# A nanobody series against an aminoglycoside adenylyltransferase

The target is aminoglycoside (3'') (9) adenylyltransferase from Acinetobacter, an enzyme that inactivates streptomycin and spectinomycin. The nanobody's site on it consists mainly of helices and loops. All structures and outcomes here come from computation, with no laboratory measurement behind them.

Target sequence: MQSLNHDESHQLESVKQLLQQVFQDKLYAIYLYGSYVDGGLKRKSDLDILVIIERAITASERQQIAKVLLQISVPVGHASARALEITILDKNSITALQPPYPYQLQYGEWLRDELLNGAQLNSQYDPDISILLKQAQLQHVTILGPDLNHWLPAISHKQVKDALRETYPEIIAHWKDDQDERNQILALCRIAYTLNKKTIVSKDTAAMWCLKFLDQDNQALLQLMIDEYTGRGNEQSWPDLHLALSKIVEILKQNIEPLLSDDLGNR

Starting nanobody: EVQLVESGGGLVQPGGSLTLSCAASGFTFRIHNMAWYRQAPGKKRELVAFIRPNGNIGYMDSVKGRFTISRDNAKNSVYLQMNSLRAEDTAVYYCAARFLRRGFPSWGQGTLVTVSS

Co-folded model of the target and the binder:
Amino acid sequence: MQSLNHDESHQLESVKQLLQQVFQDKLYAIYLYGSYVDGGLKRKSDLDILVIIERAITASERQQIAKVLLQISVPVGHASARALEITILDKNSITALQPPYPYQLQYGEWLRDELLNGAQLNSQYDPDISILLKQAQLQHVTILGPDLNHWLPAISHKQVKDALRETYPEIIAHWKDDQDERNQILALCRIAYTLNKKTIVSKDTAAMWCLKFLDQDNQALLQLMIDEYTGRGNEQSWPDLHLALSKIVEILKQNIEPLLSDDLGNR
Amino acid sequence: EVQLVESGGGLVQPGGSLTLSCAASGFTFRIHNMAWYRQAPGKKRELVAFIRPNGNIGYMDSVKGRFTISRDNAKNSVYLQMNSLRAEDTAVYYCAARFLRRGFPSWGQGTLVTVSS
């Protein structure tokens, strides 16, 4: 686990102070998860922060939090500071409801332009929250409050699979048009791993596992992407990258899709 | 395959009107945040208007009151009605779609709007 740099530590402390000021005794916990705890932050990674509160957020609080977070967070790729991803959940909603769970607020830099132009950080039910909670249960750092696993019941594989049924089709639809195709292929490897092994591991570990299903040419390309992701190699250009990656995607689809359709017997 | 196909651009006089359309396919349109961006020569691409699945709409200040964004989920289409056009509205206009916590939206190829003199 790497240490935060000075600017990142200042950002985290500023977030903590904001949340303590807004929620006071209703601020239950703060955790770090994601890349920080799993293989290390990359230059373009967000700092992923999970916040647990014991009430709903008001509209004026959403506006206040968004305004301050726009000042604390920086766009992706900043030289020394970190783009923040913050998800605020109400403990009572998560413990009392069935998935998909609502978030009270979610901030990320993909929202910056919209927030500057009047968008609101509204509450929403989101199937991805089940995956987020499972990832955090498997590995996190506690910044404030009790350990996550002392109060949150285990997120089941069924809940994760149900969430993937909703999110996977859109990942497949968009992987080619995303300026981050290589990372999307690694995410598909993680989905394949998760469905086969019923747990979630880092993208590089999942991709290493997927190598065994590929022929030599596809193994070489995936290994290159693993090396780029882990910092053991520099990003290299590749002739007709989308065509080459499409072959890997087809193999991953052949693994993933039957497992998503095969849930009817064990609900 | 995701496709976003803009149309409706063209040459128009100051004070005139245009309607831009964006036909979307290859993804679940109704759950995507949709937006129009524009890029004038030598400038950065900038957000013009957005419309979210929950009905939240916003506009950049310089177009507020003149432009209206709308969506038709049955036709998988997004529209931008542009009224009272000005020379500074001259740009290539892009349709954009975003799902979940993606870092980058999916983009169309753009349609040119020229407001003459």
């Amino acid at each position: 686990m790497q240490s935060l740099n000075h600017d990142e530590s200042h950002q985290l402390e500023s977030v903590k102070q904001l949340l303590q000021q807004v929620f006071q005794d209703k601020l239950y916990a703060i955790y770090l998860y994601g890349s920080y705890v799993d293989g290390g932050l990359k230059r373009k990674s967000d700092l992923d922060i999970l916040v647990i509160i014991e009430r709903a957020i008001t509209a004026s609080e959403r506006q206040q939090i968004a305004k301050v977070l726009l000042q604390i967070s920086v766009p992706v790729g900043h030289a020394s500071a970190r783009a923040l991803e913050i998800t605020i959940l109400d403990k009572n909603s998560i413990t009392a409801l069935q998935p998909p769970y609502p978030y009270q607020l979610q901030y990320g830099e993909w929202l910056r332009d919209e927030l500057l132009n009047g968008a609101q950080l509204n509450s929403q039910y989101d199937p991805d929250i089940s995956i987020l909670l499972k990832q955090a249960q498997l590995q996190h750092v506690t910044i404030l409050g009790p350990d996550l696993n002392h109060w949150l019941p285990a997120i089941s594989h069924k809940q994760v699979k149900d969430a993937l049924r909703e999110t996977y089709p859109e990942i497949i639809a968009h992987w080619k048009d995303d300026q981050d195709e290589r990372n999307q292929i690694l995410a598909l490897c993680r989905i394949a791993y998760t469905l086969n092994k019923k747990t979630i591991v880092s993208k590089d570990t999942a991709a290493m596992w997927c190598l065994k299903f590929l022929d030599q040419d596809n193994q070489a390309l995936l290994q290159l992407m693993i090396d780029e992701y882990t910092g053991r190699g520099n990003e290299q250009s590749w002739p007709d990258l989308h065509l080459a990656l499409s072959k890997i995607v087809e193999i991953l689809k052949q693994n993933i899709e039957p497992l998503l359709s095969d849930d009817l017997g064990n609900r | 395959e995701v496709q976003l196909v803009e149309s409706g651009g063209g040459l128009v006089q100051p004070g005139g009107s245009l309607t831009l359309s964006c036909a979307a396919s290859g993804f679940t349109f109704r759950i995507h945040n949709m937006a129009w961006y524009r890029q004038a020569p030598g400038k950065k691409r900038e957000l013009v208007a957005f419309i979210r699945p929950n009905g939240n709409i916003g506009y950049m200040d310089s177009v507020k009151g003149r432009f209206t964004i709308s969506r038709d989920n049955a036709k998988n289409s997004v529209y931008l009605q542009m009224n009272s056009l000005r020379a500074e509205d001259t740009a290539v206009y892009y349709c954009a779609a975003r799902f979940l916590r993606r870092g980058f939206p999916s983009w169309g190829q753009g349609t040119l709007v020229t407001v003459s003199s």

Residues are numbered sequentially along each chain, not by an antibody scheme. Of the binder's three recognition loops, CDR1 initially meets target Glu170 and His174, CDR2 lies against Glu114, and CDR3 reaches Trp110 and its surroundings. Each design is compared with the reference, the best variant so far.

## Arginine in place of Leu100

Leu100, in the binder's CDR3, rests against target Thr167. With arginine here, the modelled interaction gets stronger, and this design becomes the reference. The pose shifts, and Arg100 forms salt bridges with target Asp178 and Asp180 while touching Glu170 and Gln184. A positive charge probably suits these acidic surroundings better than a hydrocarbon.

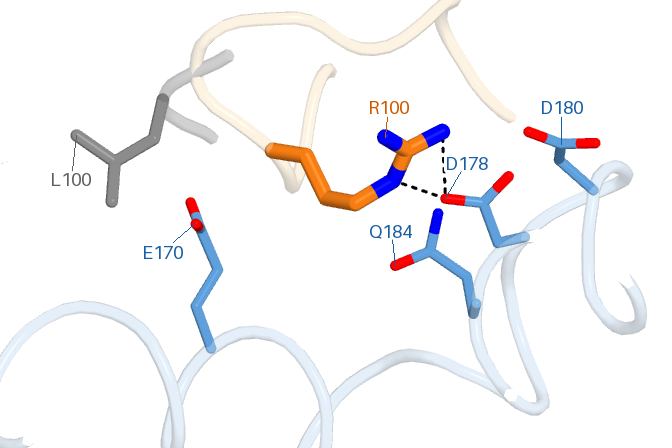
Arginine (orange) in place of Leu100 (gray) near target Glu170, Asp178, Asp180 and Gln184 (blue), with the old binder laid onto the new pose. Dashes in these pictures mark polar contacts in a single prediction; the description keeps to bonds found in a majority of the models.

## Tryptophan in place of Arg98, histidine in place of Arg101

Both CDR3 arginines hydrogen-bond to target Trp110, and they pair with Glu114 and Asp126, respectively. Replacing them with tryptophan and histidine is predicted to be very harmful, and the binder cannot be placed reliably. Lost charge pairing is a plausible cause, though neither mutation is isolated.

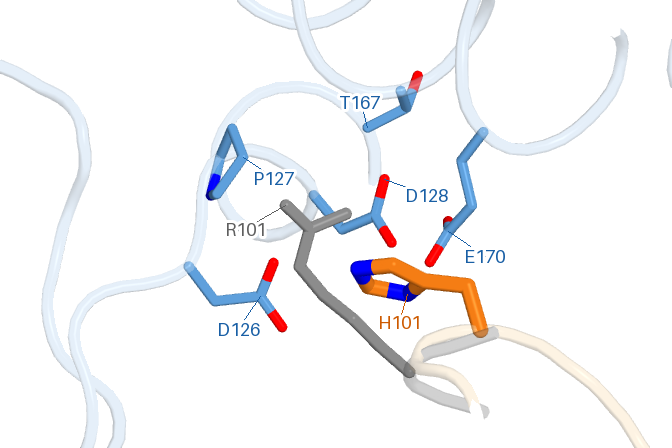
Histidine in place of Arg101, overlaid on the earlier pose near target Asp126 and Asp128.

## Serine in place of Arg100

Serine replaces the arginine that bridges target Asp178 and Asp180. The change is computed to be strongly unfavorable and leaves the pose uncertain. A short, neutral side chain presumably offers neither arginine's charge nor leucine's packing surface.

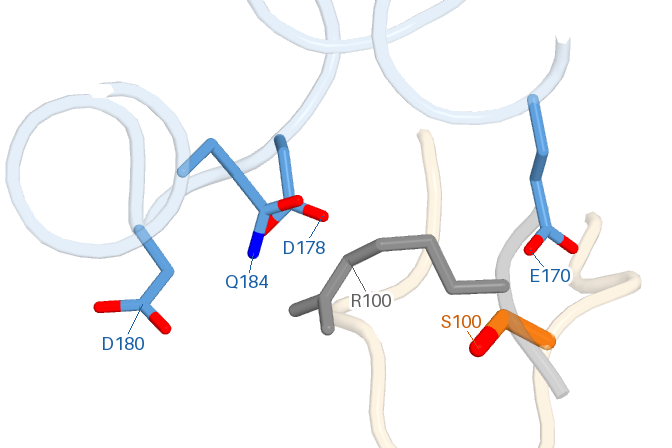
Serine in place of Arg100, overlaid on the earlier pose near target Asp178 and Asp180.

## Serine in place of Arg52

In CDR2, Arg52 makes a salt bridge with target Glu114 and a hydrogen bond to the Gln120 backbone. Serine is predicted to impair binding severely. It finds no lasting partner, probably because it cannot span the gap.

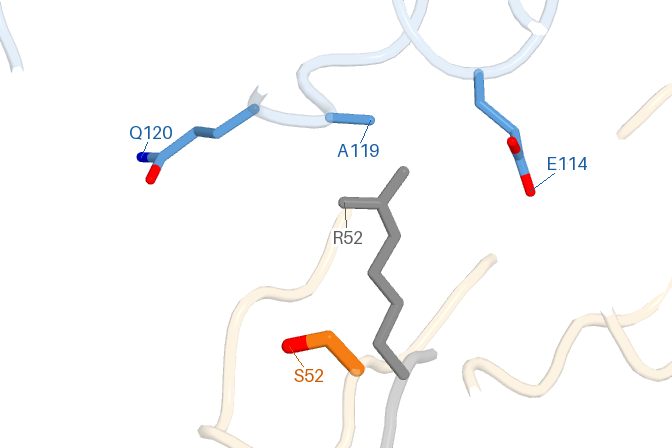
Serine in place of Arg52, with target Glu114, Ala119 and Gln120.

## Glutamine in place of Asn56

Asn56, also in CDR2, has no consistent contact with the target. Lengthening it to glutamine is predicted to stabilize the complex, and the mutation joins Arg100 in the reference. Gln56 brushes target Gly118, Ala119 and Gln120, while binder Tyr37 gains a hydrogen bond to target Asp113. The added reach may help the amide meet the target loop.

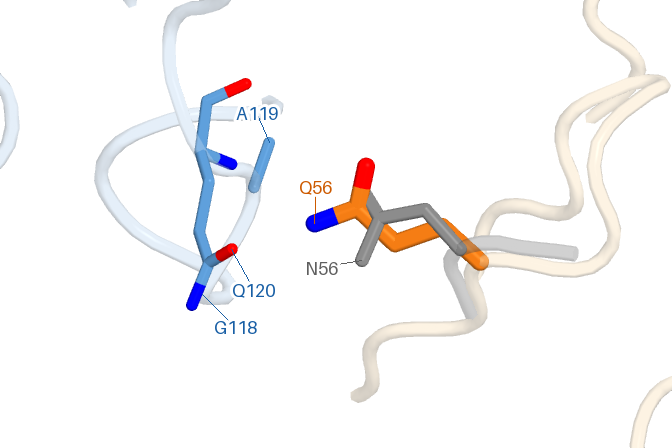
Glutamine in place of Asn56, with target Gly118, Ala119 and Gln120.

## Aspartate in place of Asn54

Aspartate puts a negative charge at CDR2 position 54, where asparagine has no regular target partner. The modelled interaction gets much weaker. Although Asp54 hydrogen-bonds to target Asn122, the pose moves and binder Arg98 loses its salt bridge with target Glu114. The rearrangement may cost more than it gains, but the contacts give no clear explanation.

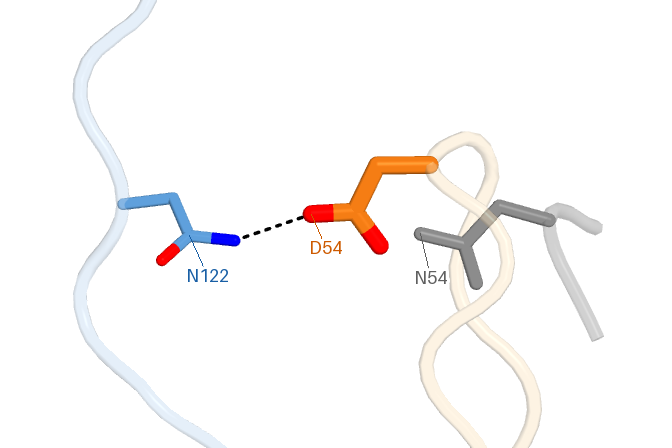
Aspartate in place of Asn54, with target Asn122.

## Asparagine in place of Gln56, phenylalanine in place of Arg102

Gln56, grazing the target loop around Ala119, reverts to asparagine. Phenylalanine replaces CDR3 Arg102, which pairs with target Glu85 and Asp128 and leans on Trp110. Together they are predicted to destabilize the complex greatly. In an altered pose, Phe102 meets target His174 and Asn56 stays in light contact. Either mutation could contribute.

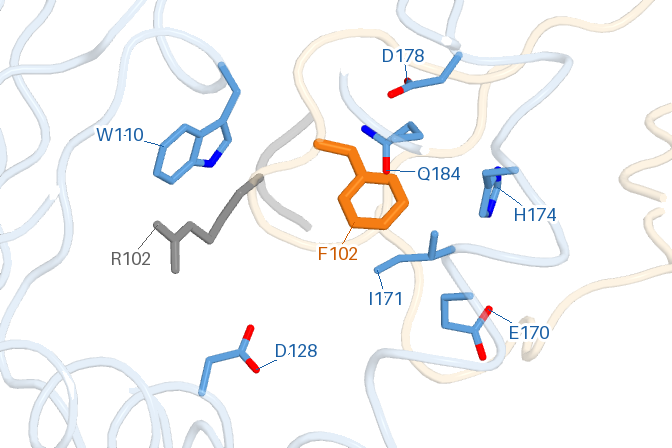
Phenylalanine in place of Arg102, with target Trp110, Asp128 and His174.

## Phenylalanine in place of Arg102

This design keeps Gln56 and changes only the arginine paired with target Glu85 and Asp128. Phenylalanine alone is computed to be unfavorable, though less so than the double mutation. The pose shifts and the ring settles against target Ile171 and His174, which apparently cannot repay the lost salt bridges. The milder loss also supports a benefit from Gln56.

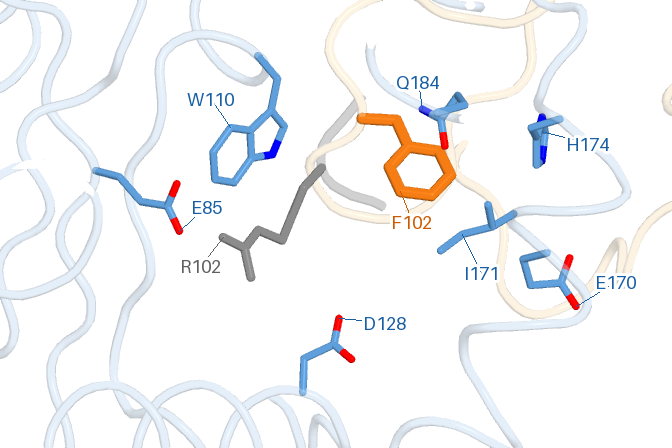
Phenylalanine in place of Arg102, with target Glu85, Asp128, Ile171 and His174.

## Asparagine in place of Gln56, proline in place of Arg100

Asparagine again replaces Gln56 beside target Ala119, while proline replaces Arg100, the partner of target Asp178 and Asp180. The pair is predicted to impair binding sharply, and no dependable pose emerges. Proline removes a charge and restricts the backbone, which may compound the loss of glutamine.

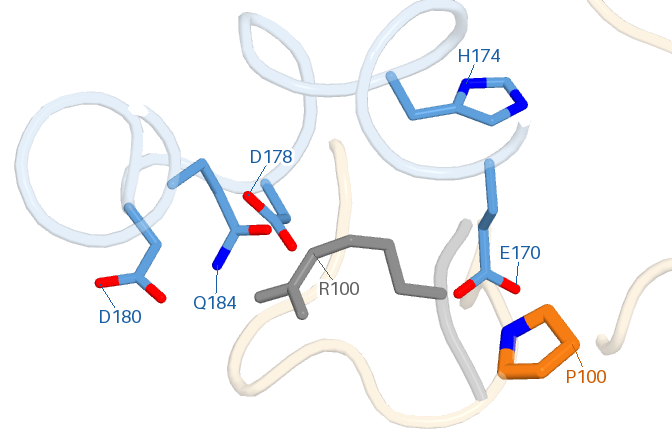
Proline in place of Arg100, overlaid on the earlier pose near target Asp178 and Asp180.

## Tyrosines in place of Arg98 and Arg101

Tyrosines replace the arginines that engage target Trp110, Glu114 and Asp126. The result is computed to be highly unfavorable, with the binder's placement unresolved. As with tryptophan and histidine, aromatic rings seem poor substitutes for this pair of charges.

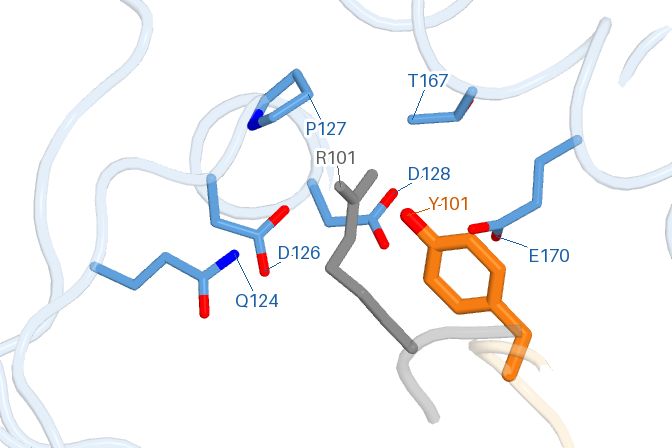
Tyrosine in place of Arg101, overlaid on the earlier pose near target Asp126 and Asp128.

## Aspartate in place of Asn54, alanine in place of Gly103

Aspartate replaces the unengaged Asn54, and alanine replaces CDR3 Gly103, which skims target Trp110 and Asp178. The combination is predicted to improve binding, and both mutations enter the reference.

Asp54 lightly contacts target Asn122 and Gln124, whereas Ala103 has no persistent partner. In the shifted pose, binder Gln56 hydrogen-bonds to the backbone of target Gln120. Since Asp54 alone is predicted to be very harmful, alanine makes the difference in this background, perhaps by restricting the shape of CDR3. It is not tested by itself.

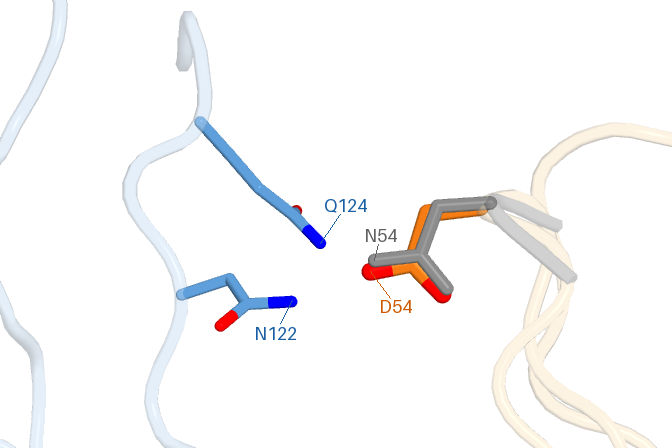
Aspartate in place of Asn54 near target Asn122 and Gln124, with the old binder laid onto the new pose.

## Proline in place of Arg100, leucine in place of Phe104

Binder Arg100 now pairs with target Asp126 and Asp128 and hydrogen-bonds to Thr167, while Phe104 in the same loop lies against target Asp178. With proline and leucine, respectively, the modelled interaction gets weaker. Pro100 rests on target Trp110, and Leu104 only grazes Asp178 and Gln179. Lost salt bridges and reduced packing may both matter.

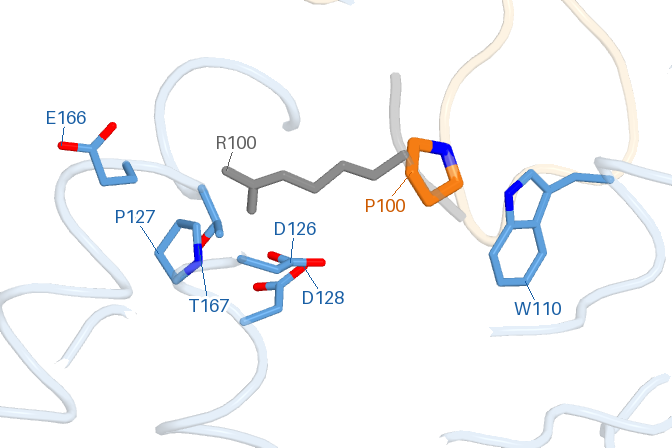
Proline in place of Arg100, with target Trp110, Asp126 and Asp128.

## Threonine in place of Phe50, leucine in place of Tyr59

In CDR2, Phe50 covers target Glu114, Asn117 and Ala119, and Tyr59 just reaches Asn117. Introducing threonine and leucine is predicted to destabilize the complex severely, leaving no trustworthy pose. Losing the broad face of Phe50 is a likely cause, but the two effects cannot be separated.

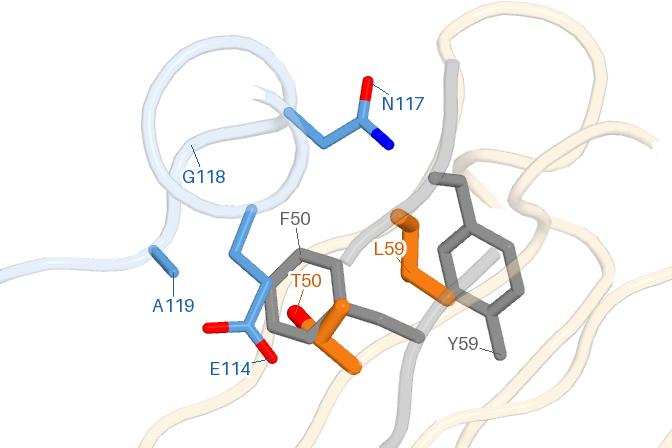
Threonine in place of Phe50 and leucine in place of Tyr59, with target Glu114, Asn117 and Ala119.

## Serine in place of Pro53, lysine in place of Arg100

Serine replaces CDR2 Pro53, which makes no sustained target contact, and lysine replaces the arginine paired with target Asp126 and Asp128. The mutations are predicted to be helpful, and both are kept. Lys100 preserves those salt bridges but not the hydrogen bonds, and Ser53 remains unengaged. Conserved charge probably explains why lysine is tolerated, but the contacts do not explain the gain.

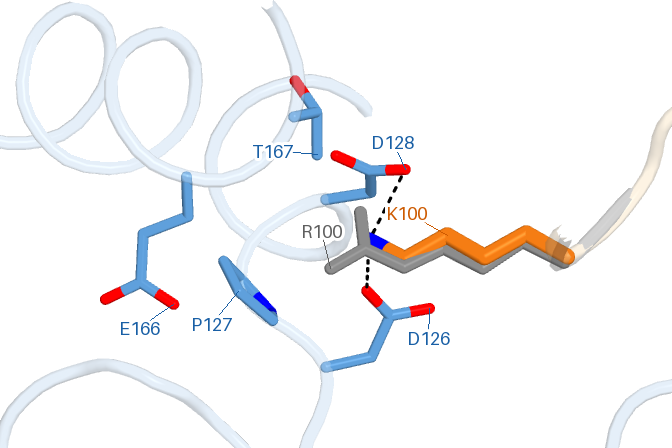
Lysine in place of Arg100, with target Asp126, Asp128 and Thr167.

## What the target wants from a binder

The best design overall carries Ser53, Asp54, Gln56, Lys100 and Ala103. Its interface is predicted with confidence, and its modelled interaction is far stronger than the starting nanobody's.

Final nanobody: EVQLVESGGGLVQPGGSLTLSCAASGFTFRIHNMAWYRQAPGKKRELVAFIRSDGQIGYMDSVKGRFTISRDNAKNSVYLQMNSLRAEDTAVYYCAARFKRRAFPSWGQGTLVTVSS

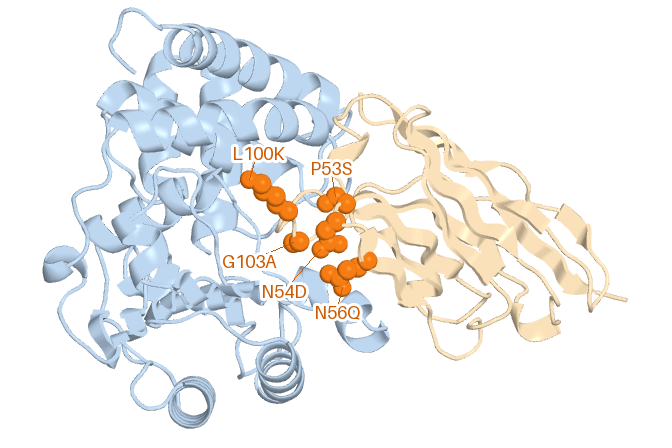
The final complex, with the target pale blue, the binder pale orange and side chains that differ from the start as orange spheres.

The predictions favor long, positive CDR3 side chains facing the target's acidic residues: lysine or arginine at 100, arginine at 102, and the arginines at 98 and 101, tested only together. In CDR2 they favor Arg52 against target Glu114, glutamine at 56 beside target Gln120, and retention of the aromatic pair Phe50 and Tyr59. CDR1 also contacts target Glu170 and His174, but is never varied.

The predictions argue against trading these positive charges for small or aromatic residues or proline, and against Asp54 without Ala103. Because CDR3 changes partners as the pose shifts, they favor preserving its charge over preserving any particular salt bridge.